User: The target is thymidine kinase.

Target sequence: MNCLTVPGVHPGSPSRPRGQIQVIFGPMFSGKSTELMRRVRRFQLAQYQCLLVKYAKDTRYSSSGVSTHDKSTMEALPAGLLQDVYQEALGAAVIGIDEGQFFPDIVEFCETMANTGKTVIVAALDGTFQRKAFGSILNLVPLAESVVKLNAVCMECFREASYTKRLGAEREVEVIGGADKYHSVCRACYFRKRPQQAGPENKENVPLALRQLETAAPRKIFT

Starting minibinder: GEEEKQEALRRIEELIKEFKKRGKYSKEIKEGLNQFRRWVKNGLLNEEKIIILLEVFRTIAYEDN

Predicted complex (target, then binder):
Amino acid sequence: MNCLTVPGVHPGSPSRPRGQIQVIFGPMFSGKSTELMRRVRRFQLAQYQCLLVKYAKDTRYSSSGVSTHDKSTMEALPAGLLQDVYQEALGAAVIGIDEGQFFPDIVEFCETMANTGKTVIVAALDGTFQRKAFGSILNLVPLAESVVKLNAVCMECFREASYTKRLGAEREVEVIGGADKYHSVCRACYFRKRPQQAGPENKENVPLALRQLETAAPRKIFT
Amino acid sequence: GEEEKQEALRRIEELIKEFKKRGKYSKEIKEGLNQFRRWVKNGLLNEEKIIILLEVFRTIAYEDN
Repeated sequence: MNCLTVPGVHPGSPSRPRGQIQVIFGPMFSGKSTELMRRVRRFQLAQYQCLLVKYAKDTRYSSSGVSTHDKSTMEALPAGLLQDVYQEALGAAVIGIDEGQFFPDIVEFCETMANTGKTVIVAALDGTFQRKAFGSILNLVPLAESVVKLNAVCMECFREASYTKRLGAEREVEVIGGADKYHSVCRACYFRKRPQQAGPENKENVPLALRQLETAAPRKIFT
Repeated sequence: GEEEKQEALRRIEELIKEFKKRGKYSKEIKEGLNQFRRWVKNGLLNEEKIIILLEVFRTIAYEDN
């Protein structure tokens, strides 16, 4: 007798429920690709069919892996548009998408796949607002069943880091780089090395109330 | 509730002021914050998502580009 169902793919039924969309935001060095791979790997170990996709402007010459700073890798399918991996995605129960901010079709793709019962997990940078692709990833947030924001470790003081600091003296250069051009830093370290000229309300002693408001308020927006 | 909605809208207005003060209130940021405001007004975001989006936009406002 032949098996009619593929392990790791749940066969459709008349009442197939919607899958889900999960979003992982974070700055550089926050471990969002590691978290993406960890979530996908758990499903893979449970024998679901999984697809991992990474952005590549030219897919003919792209590497075939998602790498983390801890040297973990998982094989990934490079794509410039998610529609170009649609057939591969149809065969998967779980789809991981790294660098989701670069895919202009991210929202349509995630909705379509989730509506067929799939789990779609997207990792995205939260600091690329100058590219219109960030605007697309923003529109996933109301549609997602889970949204998280990861932080990095501050490379200057070891606290939680939510900011990206440019290391070079040139401020006009568009920059492609990693840790050689940028550090992840906490708010205090971001502002400590940037003396401000006296402005309309600017003071040497950075407003402690502003810093305390940000640290005291993050989980109490509604009180 | 309505109190939570109004507080979220107030924080979004604070973000807009911060982006303008820093010279970073681009067309893309304006469109994103307007969309965020609409979602809050229409009840399309739970509290957790509002907090996360506020943090995402604050990260962008303070980032050195």

Model: All structures here are computer models, and the effects on binding are predicted from them rather than measured.

User: The first trial is E7Y/I50V/I52M. Binder E7 grazes target I221, while in the binder's third helix I50 rests on target F222 and I52 on target V147, V148 and K149. What happens?

Model: Computed binding goes down sharply, and the start remains the parent sequence. The variant has no reliable pose, so its contacts are unknown. The isoleucines may fit their surfaces better than a shorter valine or a flexible methionine, but no mutation is isolated.

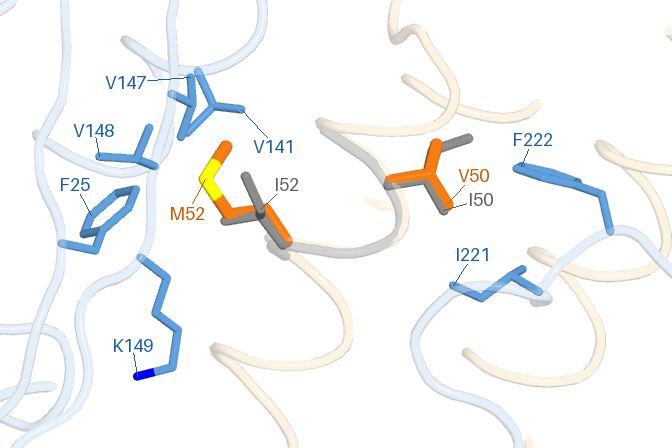
I52M and I50V overlaid on the parent pose near target V147, K149 and F222, with old side chains gray, new ones orange and target residues blue. Dashes in these pictures mark polar contacts in a single prediction; the text goes by what most predictions agree on, which may be fewer bonds.

User: What about E28D/K49E/I50V? Binder E28 brushes target K132, and I50 meets target F222. Binder K49, in the third helix, hydrogen-bonds to the target backbone at V141, P142 and A144 and lies against V141 and V147.

Model: This scores far below the parent sequence and cannot be placed with confidence. Lysine's positive tip probably suits a cluster of backbone carbonyls that would repel glutamate, although I50V, shared with the previous trial, could also contribute.

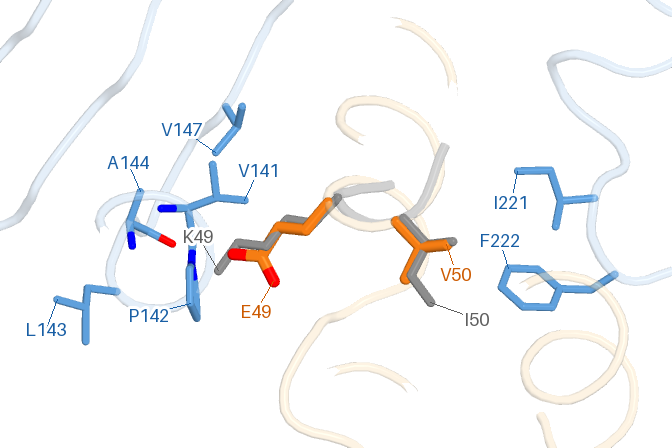
K49E and I50V overlaid on the parent pose, with target V141, P142, A144 and F222.

User: And E47Q/R58K, both in the third helix? Binder E47 touches target F222, and R58 lies against target E214, near the like charge of target R187.

Model: Predicted binding is essentially unchanged, so the parent sequence stays. The pose shifts, Q47 has no lasting contact, and K58 leaves target E214 but remains near R187. The lost contacts seem to matter little, and lysine presumably keeps any repulsion.

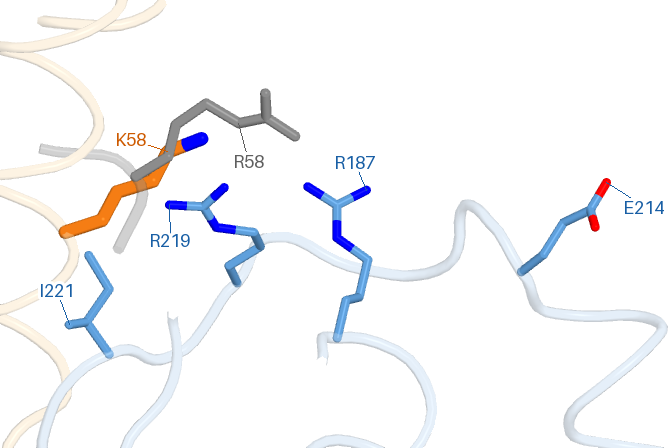
R58K with target R187, E214, R219 and I221.

User: How does E48R/E63S/N65Q fare? Binder E48, in the third helix, grazes target V147. In the binder's tail, E63 skims target G127 and Y190, and N65 skims target R171.

Model: It is predicted to boost binding and becomes the parent sequence. R48 hydrogen-bonds to the backbone of target V147, S63 nestles against target G127 and bonds to its backbone, and Q65 lies on target T128, T164 and Y182. Binder R22 also gains packing and a hydrogen bond with target Y190, and binder T59 meets target D126. A small serine may let the tail settle closer, but the three mutations share the credit.

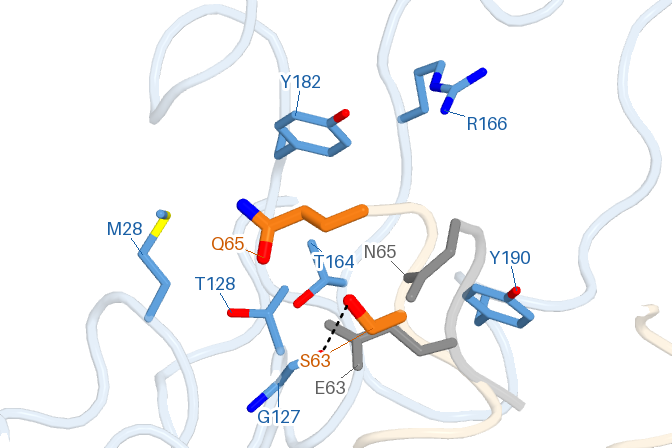
N65Q and E63S with target G127, T128, T164 and Y182.

User: Next is L45V/D64M. Binder L45, in a loop, rests on target P142. Binder D64 lies against target K165, R166 and Y190, hydrogen-bonds to Y190 and the R166 backbone, and pairs backbones with target T164.

Model: Computed binding goes down. V45 still reaches target P142, but M64 trades the whole aspartate network for contact with target Y182. Binder R22 loses target Y190, and binder T59 loses its bond to the target S162 backbone. The likelier cause is methionine, which cannot replace aspartate's polar interactions.

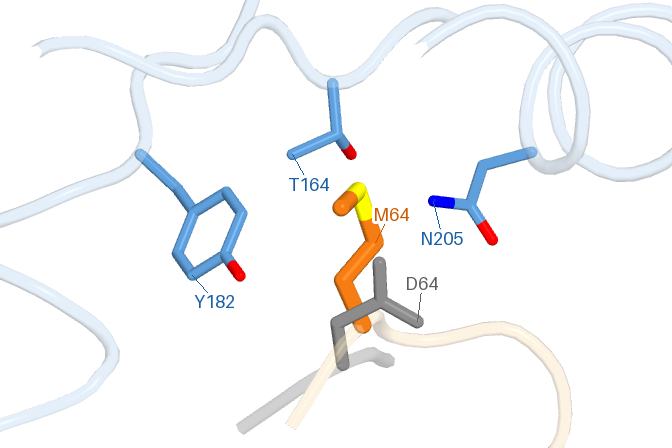
D64M near target T164 and Y182, with the old binder overlaid on the new pose.

User: What of R48E/S63A/D64E? Binder R48 and S63 bond to the target backbone at V147 and G127, and D64 engages target T164 through R166, plus Y190.

Model: The variant scores below the parent sequence. Neither E48 nor A63 holds a steady contact. E64 keeps its packing and the bond to target R166, but not those to T164 and Y190. Binder Q65 also leaves target T128 and T164. A new backbone bond from binder Y62 to target Y190 apparently does not offset the losses.

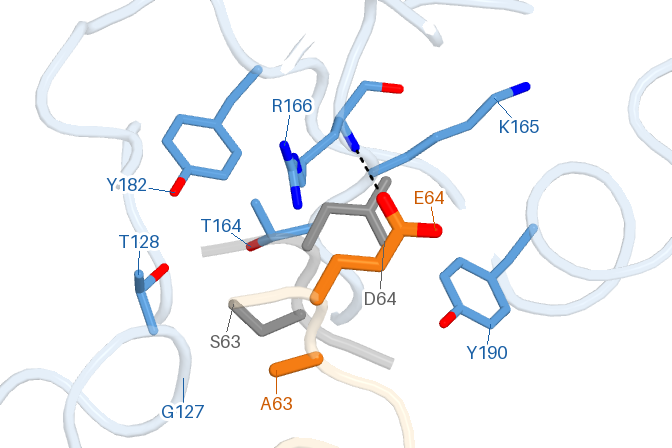
D64E and S63A with target G127, T164, R166 and Y190.

User: Consider E31K/R58K/S63E. Binder E31, in the second helix, has no regular partner, R58 is near target R187, and S63 sits on target G127.

Model: These mutations are predicted to diminish binding. The pose shifts, K31 stays free, K58 grazes target Y163, and E63 bonds to target T128 instead of G127. Binder D64 loses its backbone pairing with target T164. Since R58K was part of a neutral trial, the longer side chain at 63 is a plausible cause.

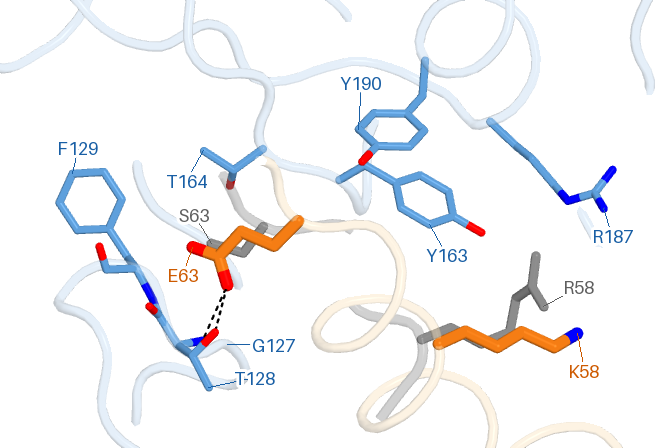
S63E and R58K with target G127, T128, Y163 and R187.

User: And K49V/Y62W? Binder K49 bonds to the target backbone around P142. Binder Y62, in the tail, lies against target Y163, Y190 and F191 and pairs backbones with T164.

Model: Computed binding goes down steeply. V49 only brushes target V141. W62 keeps the aromatic neighbours, but its backbone bonds to target Y190 instead of T164, and binder S63 loses target G127. Valine cannot supply lysine's hydrogen bonds, and the larger ring may also displace the tail.

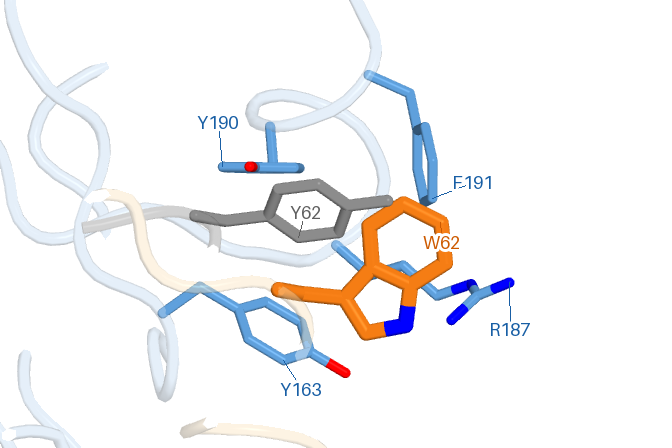
Y62W with target Y163, Y190 and F191.

User: What does L53F/Y62M do? Binder L53, in the third helix, touches target V141, and Y62 has those same aromatic partners.

Model: It scores far below the parent sequence. F53 reaches target L138 as well as V141, but M62 retains only target F191. Binder V56 loses target F25, and binder R22 loses target Y190. With the tryptophan result, this suggests that tyrosine's particular shape suits the site, though a bulky F53 could also nudge the helix.

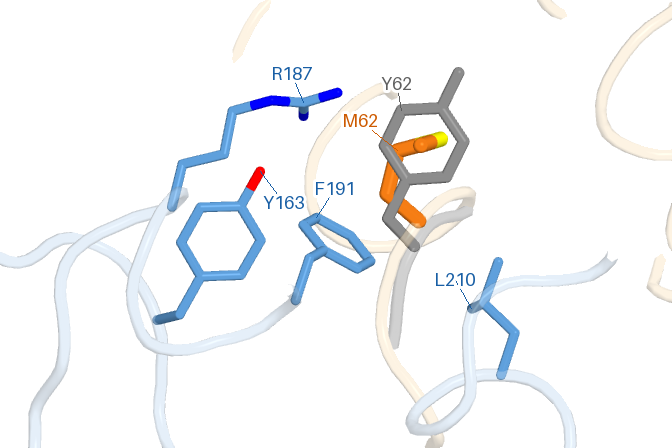
Y62M near target Y163 and F191, with the old binder overlaid on the new pose.

User: How about R22E/R48W/K49G? Binder R22, in the first helix, bonds to target Y190, R48 to the target V147 backbone, and K49 to the target backbone around P142.

Model: This is predicted to diminish binding greatly, and no dependable pose emerges. All three mutations remove positively charged hydrogen-bond donors, and glycine may loosen the helix, so the blame cannot be apportioned.

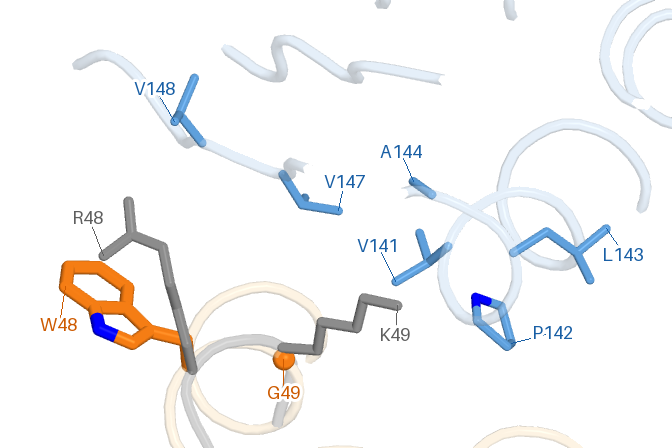
K49G and R48W overlaid on the parent pose, with target V141, P142, A144 and V147.

User: Then Q35V/L44V? Binder Q35, in the second helix, lightly touches target N139, and L44, in the following loop, just reaches target P142.

Model: Computed binding goes far down, leaving the placement uncertain. Such light contacts do not explain the result. An effect on the binder's own fold is possible, but speculative.

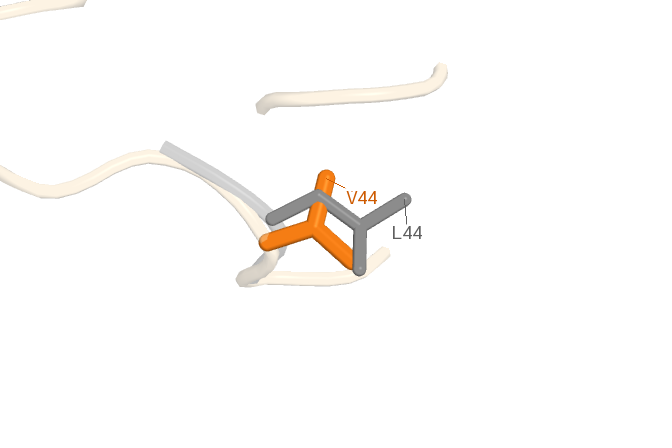
L44V overlaid on the parent pose, with no target residue close enough to draw.

User: What happens with G32T/L44F/K49I? Binder G32, in the second helix, grazes target L138, L44 grazes target P142, and K49 bonds to the nearby target backbone.

Model: The result scores far below the parent sequence. T32 rests on target L138, F44 has no stable partner, and I49 touches target V147 without the hydrogen bonds. Every replacement of K49 so far accompanies a large predicted loss, which points to its charged tip, although it never changes alone.

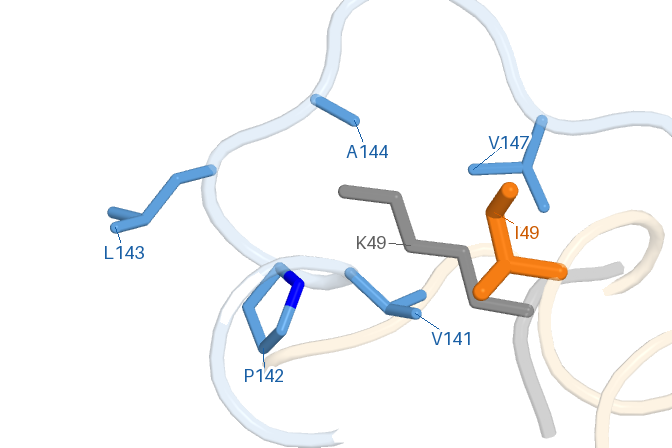
K49I with target V141, P142, A144 and V147.

User: And S26D/S63E/Q65N? Binder S26, in a loop, has no steady contact, S63 bonds to target G127, and Q65 lies on target T128, T164 and Y182.

Model: Computed binding goes down. In a shifted pose, D26 forms a salt bridge with target R131, E63 bonds to target T128 and T164, and N65 trades the glutamine's packing for a backbone bond to target R166. Binder R22 loses target Y190, and binder T59 leaves target D126. Glutamate at 63 again accompanies a shift, and the new bonds seem not to repay what is displaced.

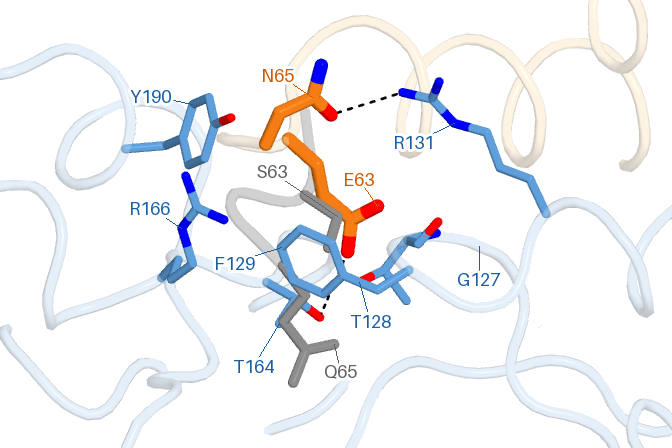
S63E and Q65N with target G127, T128, T164 and R166.

User: What about I29M/A61L? Neither binder I29, in the second helix, nor A61, ending the third, consistently touches the target.

Model: This scores above the parent sequence and replaces it. M29 just grazes target F134, L61 has no steady contact, and binder R22 stops packing against target Y190 while keeping its hydrogen bond. The contacts do not account for the gain; better packing within the binder is one possibility.

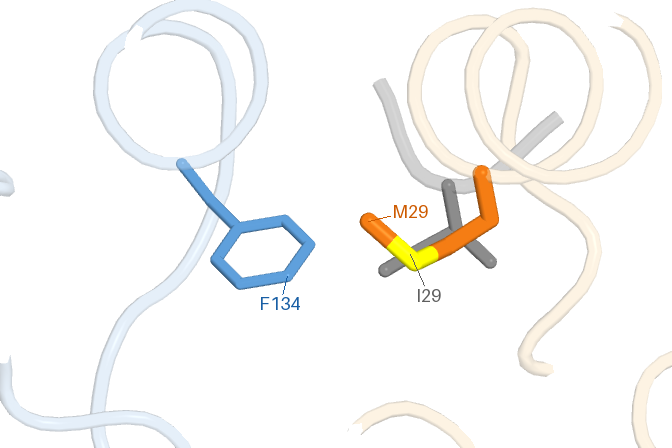
I29M with target F134.

User: How does V56D/T59Y fare? In the binder's third helix, V56 sits against target F25 and D126. Binder T59 touches target D126 and hydrogen-bonds to target K149 and the S162 backbone.

Model: The pair is predicted to diminish binding severely, with no trustworthy pose, so the parent sequence stays. Aspartate probably buries a charge beside the target's nonpolar F25 and negative D126, while tyrosine may be too large for threonine's place. Either could be responsible.

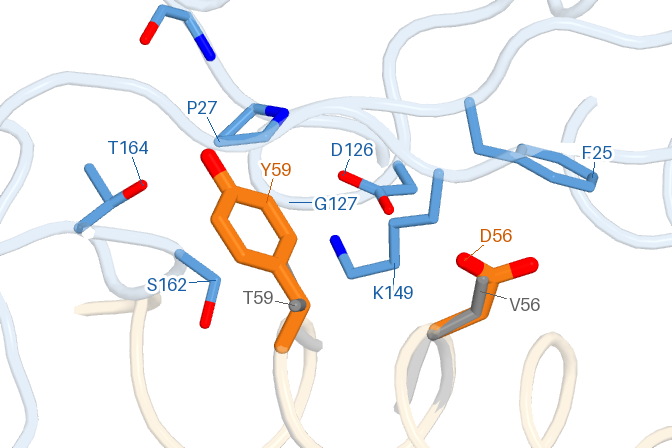
T59Y and V56D overlaid on the parent pose, with target F25, D126, K149 and S162.

User: Which design is best overall?

Model: The one carrying I29M/E48R/A61L/E63S/N65Q, whose predicted binding is far above the start's and whose interface is modelled with confidence.

Final sequence: GEEEKQEALRRIEELIKEFKKRGKYSKEMKEGLNQFRRWVKNGLLNERKIIILLEVFRTILYSDQ

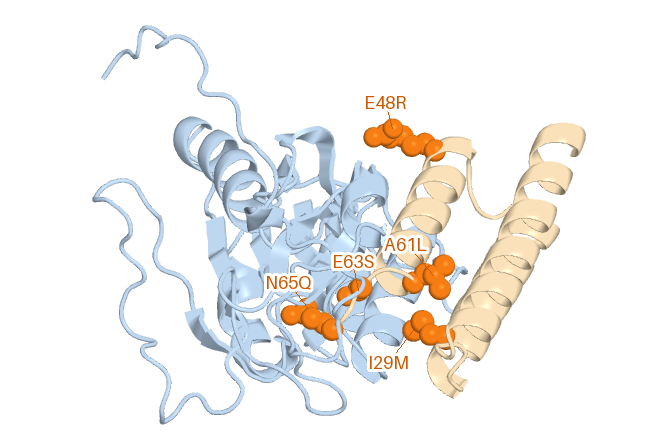
The whole final complex, with the target pale blue, the binder pale orange and side chains that differ from the start as orange spheres.

User: What does this target want from a binder?

Model: The predictions favor a nonpolar core flanked by hydrogen bonds, many to the target's backbone. Binder W39, L45, I52, L53, V56, F57 and I60 cover the target surface around F25, F134, L138, V141, P142 and V147. Beside that core, the models favor lysine at binder position 49, bonding to the target backbone at V141, P142 and A144, and a compact polar threonine at 59.

In the binder's tail, they favor tyrosine at 62 against target Y163, Y190 and F191, a small serine at 63 against target G127, aspartate at 64 for target T164, R166 and Y190, and glutamine at 65 reaching target T128 and Y182. Binder R48, M29 and L61 accompany predicted gains without steady contacts in the final model.

Because the mutations come in groups, these preferences are inferences. The predictions argue against replacing binder K49 or Y62, lengthening the side chains at 63 or 64, combining a charge at 56 with bulk at 59, and assuming that lightly touching positions such as 35 and 44 are free to change.